Scientist: What surface does this 72-residue minibinder cover on its target, an RTX toxin-activating lysine-acyltransferase from Roseobacteraceae?

The target sequence is: MNDLVDSTGKSLPRFETPSADLLRAYGDAMFLAFRSRYHSKISVGNLRSAFEPPLVFGQYKIFRFDGVPRAILTWANLSEEAEKKYVAGGGLLPSDWNSEGGRLWVIDIIAPYRKLMSGVWDWGMVPGNLSETGFLYIRPEKDRDSRRVVEVCFDRLPKKLKLLDLSKF

The starting binder is: GDDELVDFSADFGQMLLDAGEDALEAGDRAEMRELYPELVSFLETRAKRAMLTDEDEERMREVVRRIARALA

Folding the sequences together gives this model.
Amino acid sequence: MNDLVDSTGKSLPRFETPSADLLRAYGDAMFLAFRSRYHSKISVGNLRSAFEPPLVFGQYKIFRFDGVPRAILTWANLSEEAEKKYVAGGGLLPSDWNSEGGRLWVIDIIAPYRKLMSGVWDWGMVPGNLSETGFLYIRPEKDRDSRRVVEVCFDRLPKKLKLLDLSKF
Amino acid sequence: GDDELVDFSADFGQMLLDAGEDALEAGDRAEMRELYPELVSFLETRAKRAMLTDEDEERMREVVRRIARALA
Repeated sequence: MNDLVDSTGKSLPRFETPSADLLRAYGDAMFLAFRSRYHSKISVGNLRSAFEPPLVFGQYKIFRFDGVPRAILTWANLSEEAEKKYVAGGGLLPSDWNSEGGRLWVIDIIAPYRKLMSGVWDWGMVPGNLSETGFLYIRPEKDRDSRRVVEVCFDRLPKKLKLLDLSKF
Repeated sequence: GDDELVDFSADFGQMLLDAGEDALEAGDRAEMRELYPELVSFLETRAKRAMLTDEDEERMREVVRRIARALA
């Protein structure tokens, strides 16, 4: 199949000719975002920043029940520099999402139903599904001004989850 | 109203804890009865306790005590 070329003879970038599967994933993500109190209130541009890179890189899992998307999980492999920026509240550039050698961070979960959230976590905690060894994520604190990083280590005893101080980033 | 418990960034232990504390604050006994066995199972199962931070385990033990008192 010949690549499409623009008027200067250059090949069109991948994002300008998305596959049917990618377009379906965009639709699934937006279907879920519309049902999220948080995601339904942010701009289309911010939704694009949050979902386009993981969808394009295949760094997502859509959980379906009865053929309907009911939850989505996205993740990134962040370099140390990207981690510091992210923990400090900065946005991620598309290139930050798939840093070679980076640590795996769960970035976003949309699971608007209580039982589905537990299923998402059960899936993510099985070695080999998301990661062989573990992952990190930012936990918003209900009663605190600051957010904390949770480190998940599948082999750690007695606790797999550990709260890390943001000042160490 | 809709019960949108958690949109993102919550682990399962945190989700159960938040639900239990919300049920106590609301005096929602039906919800307390539904949550109680899940919270107790979390504390009595070694594999599930491993998925709680030390801080969250202490919180969960307190939530279980308060729900038990409220349902007595």

Colleague: A patch of helices, strands and loops, where aromatic and aliphatic side chains lie among many lysines and arginines. All the structures and binding changes here are computed predictions, not measurements.

Scientist: The starting binder has no reliable pose, so its Phe12, in helix 1, has no assignable contacts. Is tyrosine in place of Phe12 likely to gain or lose affinity?

Colleague: It is predicted to gain, and this variant becomes the working design. Tyr12 rests against Ser118 and Trp121 on a target helix. A ring with a polar tip plausibly suits that mix of polar and aromatic neighbours.

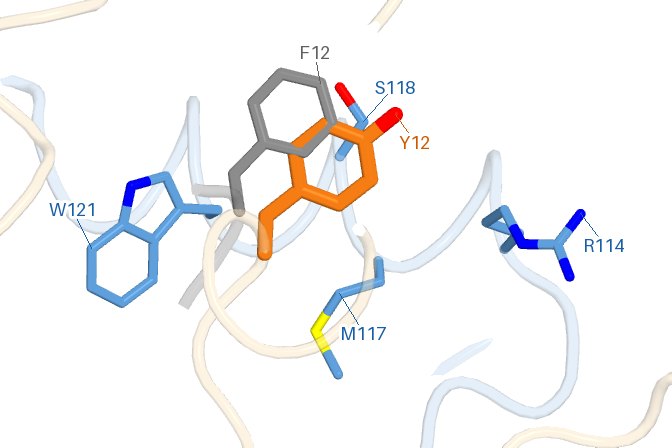
Tyrosine (orange) in place of binder Phe12 (gray), with target Arg114, Met117, Ser118 and Trp121 (blue). In every panel, a dashed line is a polar contact in that particular model; a bond that most other predictions lack is treated as absent in the text.

Scientist: Binder Leu35, in helix 2, lies against target Arg114. I'm worried glutamine in its place might wreck binding. Should I be?

Colleague: Yes, binding is predicted to worsen greatly, so Leu35 stays. The variant has no dependable pose. Leucine may cover the hydrocarbon stretch of the arginine, or support the binder's fold, better than a polar amide can.

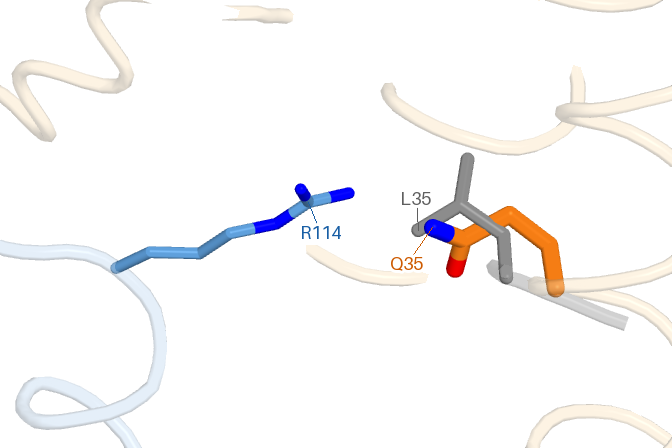
Glutamine in place of binder Leu35, with target Arg114.

Scientist: Take tyrosine in place of Phe8, a loop residue touching target Ile109, together with arginine in place of Lys48, in helix 3, which has no lasting target contact. Is that variant at least as good as the working design?

Colleague: Yes, it is predicted to surpass it, and both replacements carry forward. Tyr8 meets target Pro140, and Arg48 forms a salt bridge with target Asp122. Binder Ala10 gains target Tyr137, while binder Leu5 leaves target Pro112. The charge pair may help, but neither replacement can be credited alone.

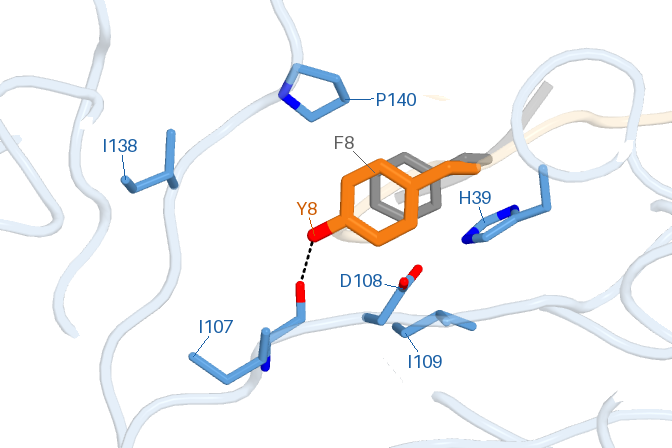
Tyrosine in place of binder Phe8, with target residues including Ile109 and Pro140.

Scientist: Binder Glu34, in helix 2, makes a salt bridge with target Arg114. Does arginine in its place compromise recognition?

Colleague: Yes, predicted recognition suffers badly, and Glu34 is kept. The binder can no longer be placed with confidence, probably because the replacement sets one positive charge against another.

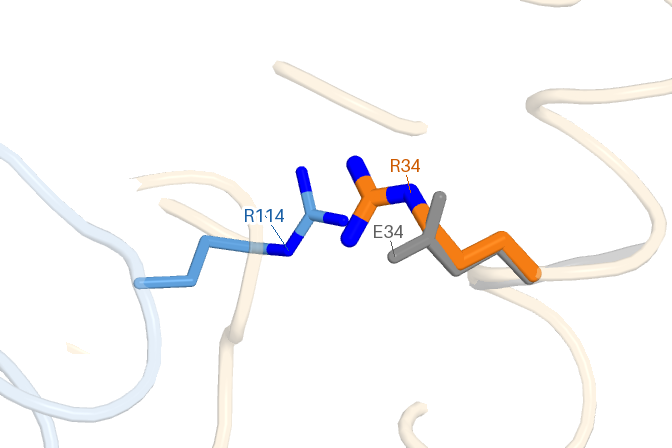
Arginine in place of binder Glu34, laid onto the earlier pose, with target Arg114.

Scientist: Binder Asp7, in a loop, touches target Arg37 and hydrogen-bonds to its backbone. With serine in its place, does the variant bind less or more avidly?

Colleague: Less avidly, by prediction, so Asp7 remains. Ser7 only grazes target Tyr38, Ile107 and Asp108. Binder Gln14 gains a hydrogen bond to target Arg139, but binder Leu5 and Ala10 lose target Tyr113 and Tyr137, respectively. Aspartate may help hold the loop beside a basic part of the target.

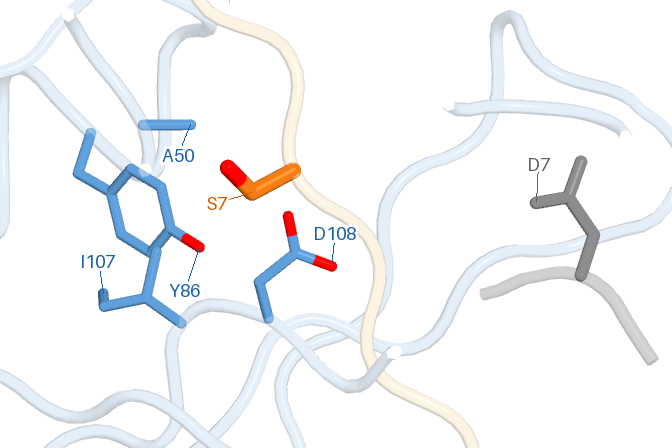
Serine in place of binder Asp7, the old binder laid onto the new pose, with target Ala50, Tyr86, Ile107 and Asp108.

Scientist: Binder Gln14, in helix 1, leans on target Arg139 and hydrogen-bonds to the backbone of target Pro140. Say we put asparagine in its place. Gain, loss, or no real change?

Colleague: A predicted loss, so Gln14 stays. Asn14 still meets Arg139 but lacks the hydrogen bond. Binder Leu5, Ala10 and Leu52 also lose contacts with target Tyr113, Tyr137 and Lys159, respectively. The shorter amide may sit awkwardly and shift the binder, though the contacts don't settle the cause.

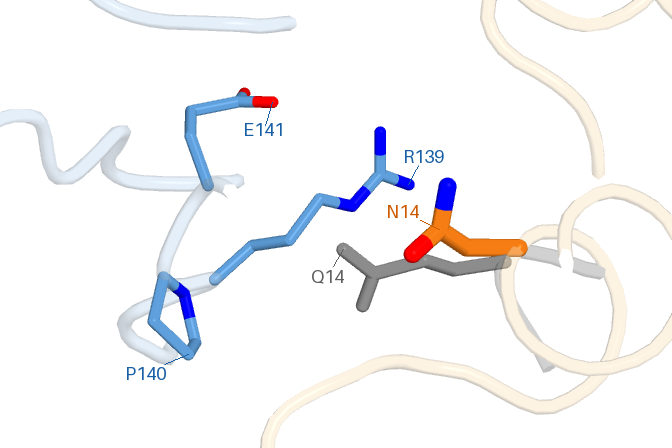
Asparagine in place of binder Gln14, with target Arg139, Pro140 and Glu141.

Scientist: Binder Leu52, in a loop, hydrogen-bonds through its backbone to target Lys159. How do you assess lysine in place of Leu52 for affinity?

Colleague: It is expected to lose a great deal, and Leu52 is retained. No trustworthy pose emerges. Lysine could make the same backbone bond, so the trouble may be its positive charge beside a lysine-rich stretch of the target.

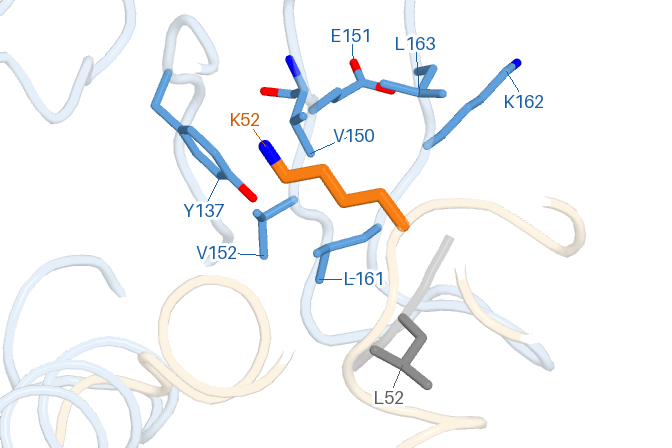
Lysine in place of binder Leu52, laid onto the earlier pose, with target residues including Leu161, Lys162 and Leu163.

Scientist: Binder Ala10, in a loop, touches target Tyr137 and Arg139. Should I worry about isoleucine in its place?

Colleague: No, it is predicted to enhance binding, and it joins the working design. Ile10 reaches target Leu73, Val106, Ile109, Trp121 and Tyr137, although binder Leu5 loses target Tyr113. The larger side chain probably fills space along the target's strands that a methyl group cannot reach.

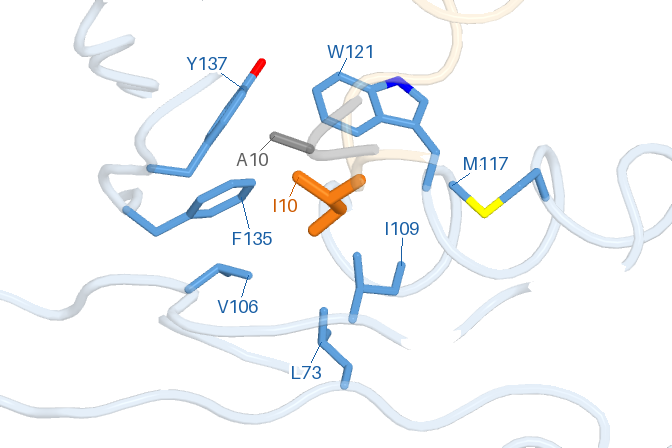
Isoleucine in place of binder Ala10, with target residues including Leu73, Val106 and Tyr137.

Scientist: Now isoleucine in place of Leu52, whose backbone bonds to target Lys159. I need something at least as good as the working design. Does it clear that bar?

Colleague: It about matches it in the prediction, so Leu52 stays. The backbone bond survives, as seems reasonable for a similar nonpolar residue. Binder Asp7 gains a salt bridge with target Arg37, and binder Ile10 adds contact with target Asp108 and a backbone hydrogen bond to target Trp121. Binder Met15 loses target Arg114.

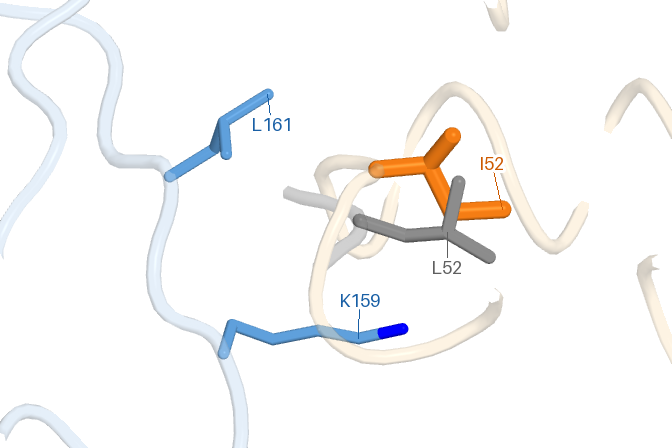
Isoleucine in place of binder Leu52, with target Lys159 and Leu161.

Scientist: Binder Leu5, in a loop, uses its backbone to hydrogen-bond to target Arg37. Does tyrosine in its place compromise recognition?

Colleague: No, modelled recognition is essentially unaffected, and Leu5 is kept. Tyr5 only brushes Arg37, while binder Glu34 gains a salt bridge with target Lys115. Either these changes offset each other or the original bond matters little.

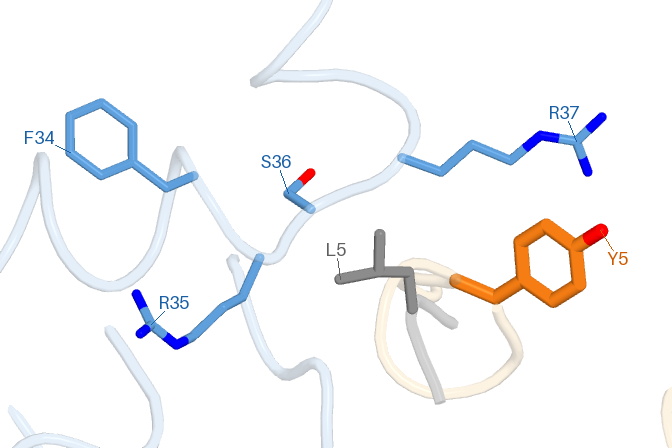
Tyrosine in place of binder Leu5, with target Phe34, Arg35, Ser36 and Arg37.

Scientist: Binder Asp22, in helix 1, forms a salt bridge with target Lys142. Would glutamate in its place make binding less or more avid?

Colleague: About equally avid, as computed, so Asp22 remains. Glu22 finds no persistent partner, and binder Glu34 loses its bridge to target Arg114. Meanwhile binder Ile10 gains target Asp108 and a backbone bond to target Trp121, and binder Ala50 meets target Lys160. Neither salt bridge appears indispensable.

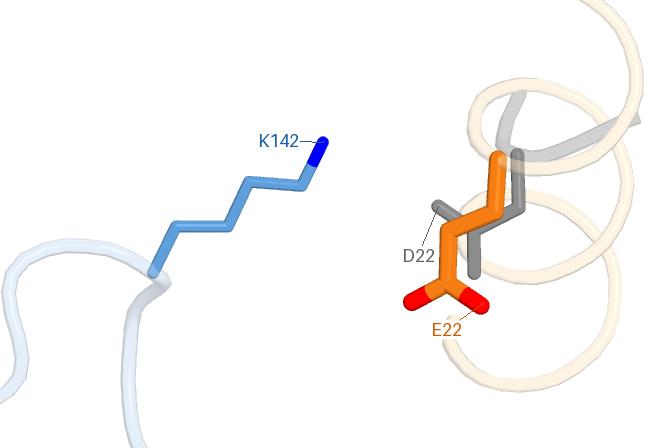
Glutamate in place of binder Asp22, with target Lys142.

Scientist: Say we put glycine in place of Gln14, removing the side chain that meets target Arg139 and Pro140. Gain, loss, or no real change?

Colleague: No real change is predicted, and Gln14 stays. Gly14 makes no lasting contact, and binder Asp18 loses target Lys142. Glutamine's hydrogen bond therefore seems expendable, and its absence alone is unlikely to explain the asparagine result.

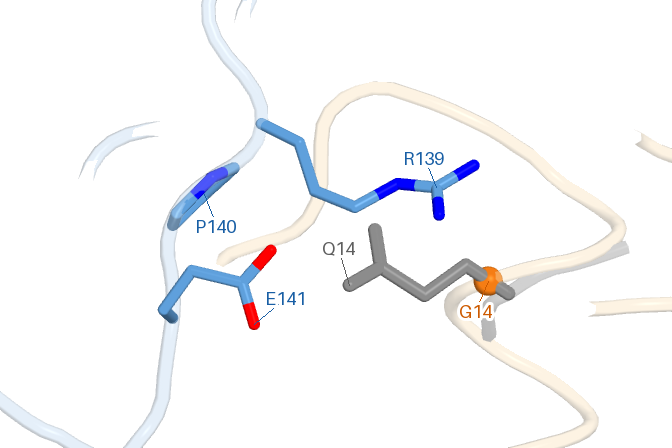
Glycine in place of binder Gln14, with target Arg139, Pro140 and Glu141.

Scientist: Binder Asp54, in helix 4, sits against target Lys159. Is alanine in its place likely to gain or lose affinity?

Colleague: Likely neither; predicted affinity holds, and Asp54 is retained. Ala54 scarcely reaches the lysine, which suggests that this contact contributes little despite the opposite charges.

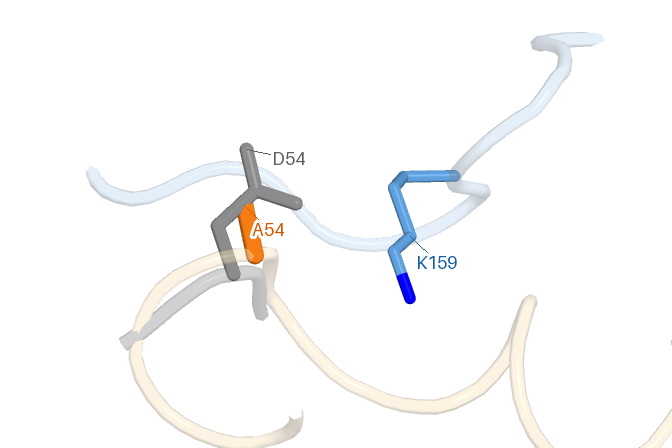
Alanine in place of binder Asp54, with target Lys159.

Scientist: Binder Gly13, in helix 1, has no consistent target contact. Should I fear that proline in its place will wreck binding?

Colleague: No, binding is predicted to improve, and Pro13 enters the working design. Its ring lies against target Trp121. Binder Leu5 also gains target Ser36 and Arg37, and binder Glu55 meets target Leu163. Proline is often tolerated in a helix's first turn, and here it may stiffen the backbone while adding nonpolar surface.

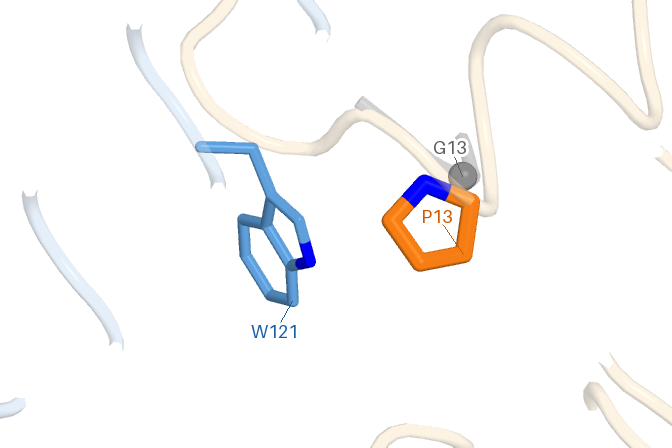
Proline in place of binder Gly13, with target Trp121.

Scientist: Binder Ile10 now nestles against target Leu73, Val106 and Tyr137. Is lysine in its place at least as good?

Colleague: Yes, it is a predicted match, though Ile10 stays. Lys10 touches target Tyr137 and Pro140, and hydrogen-bonds to target Tyr86 and the backbones of target Ile107 and Ile138. Binder Val6 gains target Pro112, binder Tyr8 gains target Tyr38 and His39, and binder Asp7 loses hydrogen bonds to target Ser36 and Tyr38. Lysine's long stem and charged tip may trade some nonpolar contact for polar bonds.

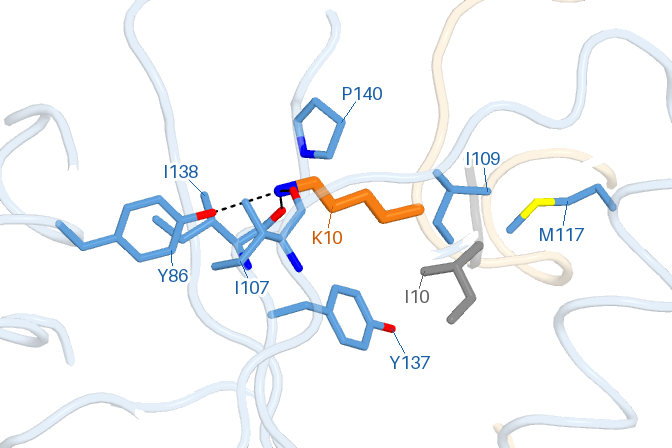
Lysine in place of binder Ile10, with target residues including Tyr86, Ile107, Tyr137 and Ile138.

Scientist: Binder Tyr12 covers target Met117, Ser118 and Trp121. Does arginine in its place compromise recognition?

Colleague: Yes, predicted recognition weakens, so Tyr12 is kept. Arg12 still meets Met117 and Trp121, and hydrogen-bonds to Ser118. Binder Tyr8 and Phe42 gain target Tyr38 and Trp121, respectively, while binder Leu5 loses target Arg35, Ser36 and Arg37. An aromatic ring probably suits the methionine and tryptophan better than a flexible, charged chain does.

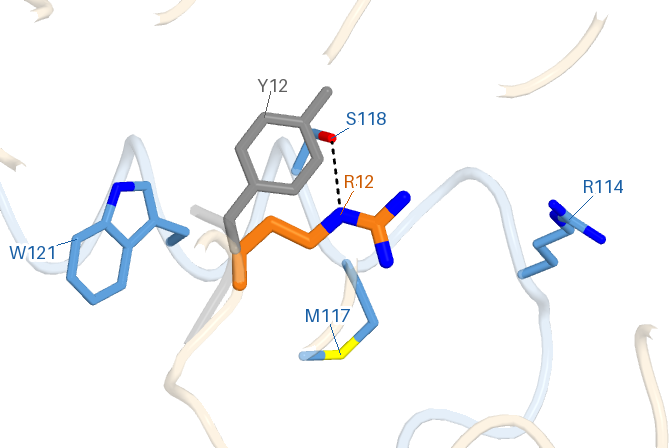
Arginine in place of binder Tyr12, with target Arg114, Met117, Ser118 and Trp121.

Scientist: Binder Gln14 still touches target Arg139 and bonds to the backbone of target Pro140. With alanine in its place, does the variant bind less or more avidly?

Colleague: About equally, by prediction, and Gln14 remains. Ala14 just skims Arg139, and binder Leu5 loses target Ser36 and Arg37. As with glycine, shedding the amide seems to cost little.

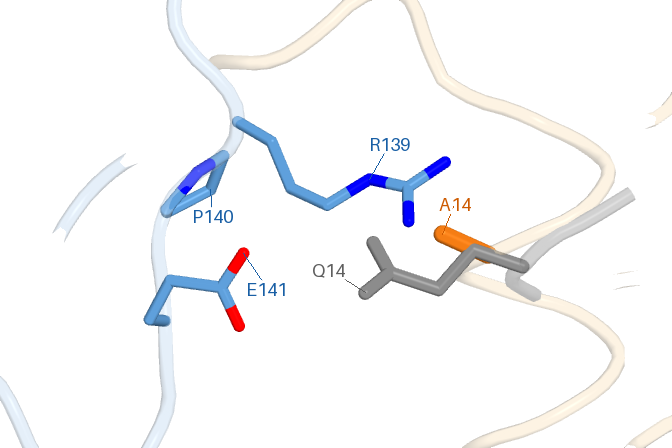
Alanine in place of binder Gln14, with target Arg139, Pro140 and Glu141.

Scientist: Say we put leucine in place of Gln14, against that same target pair, Arg139 and Pro140. Gain, loss, or no real change?

Colleague: A predicted gain, and Leu14 carries forward. It presses against both residues. Binder Leu5 loses target Ser36, and binder Glu55 comes near the like-charged target Glu141. Nonpolar bulk probably fits the proline ring and arginine stem, offering something that glycine, alanine and the amides lack.

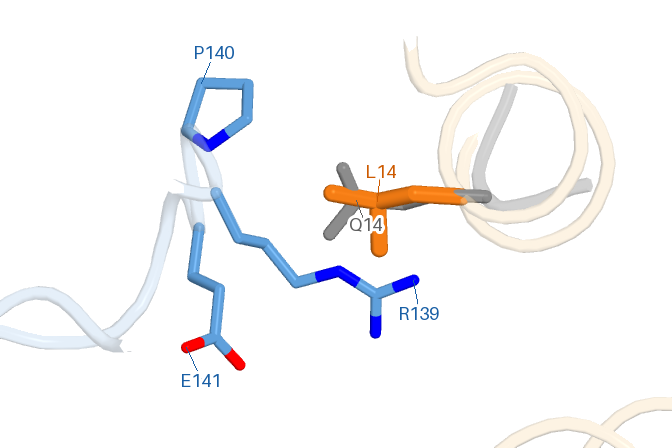
Leucine in place of binder Gln14, with target Arg139, Pro140 and Glu141.

Scientist: Which design is best overall?

Colleague: That Leu14 variant, which also carries Tyr8, Ile10, Tyr12, Pro13 and Arg48. It is predicted to bind far better than the start, with a confidently modelled interface.

Its sequence is: GDDELVDYSIDYPLMLLDAGEDALEAGDRAEMRELYPELVSFLETRARRAMLTDEDEERMREVVRRIARALA

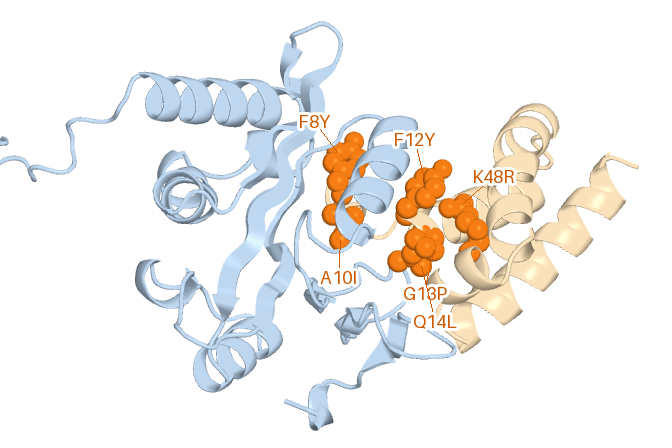
The final complex, with the target pale blue, the binder pale orange and side chains that differ from the start as orange spheres.

Scientist: So what does this target want from a binder?

Colleague: The predictions favor a largely nonpolar cluster where the binder's loop enters helix 1. Position 10 wants reach: isoleucine meets target Leu73, Val106, Phe135 and Tyr137, though lysine does about as well through different contacts. Position 12 favors tyrosine and position 13 proline, both against target Trp121, while position 14 favors leucine against target Arg139 and Pro140. Binder Tyr8 and Arg48 are supported only as a pair, and Arg48 has no steady target contact in the final model.

Around that cluster, binder acids pair with target Arg114, Arg139, Lys142, Arg148 and Lys159, although some individual salt bridges seem dispensable. The predictions favor keeping binder Asp7, Leu35, and leucine or isoleucine at 52. They disfavor serine at 7, arginine at 12 and asparagine at 14, and most strongly glutamine at 35 or a positive charge at 34 or 52, where the target is already positive.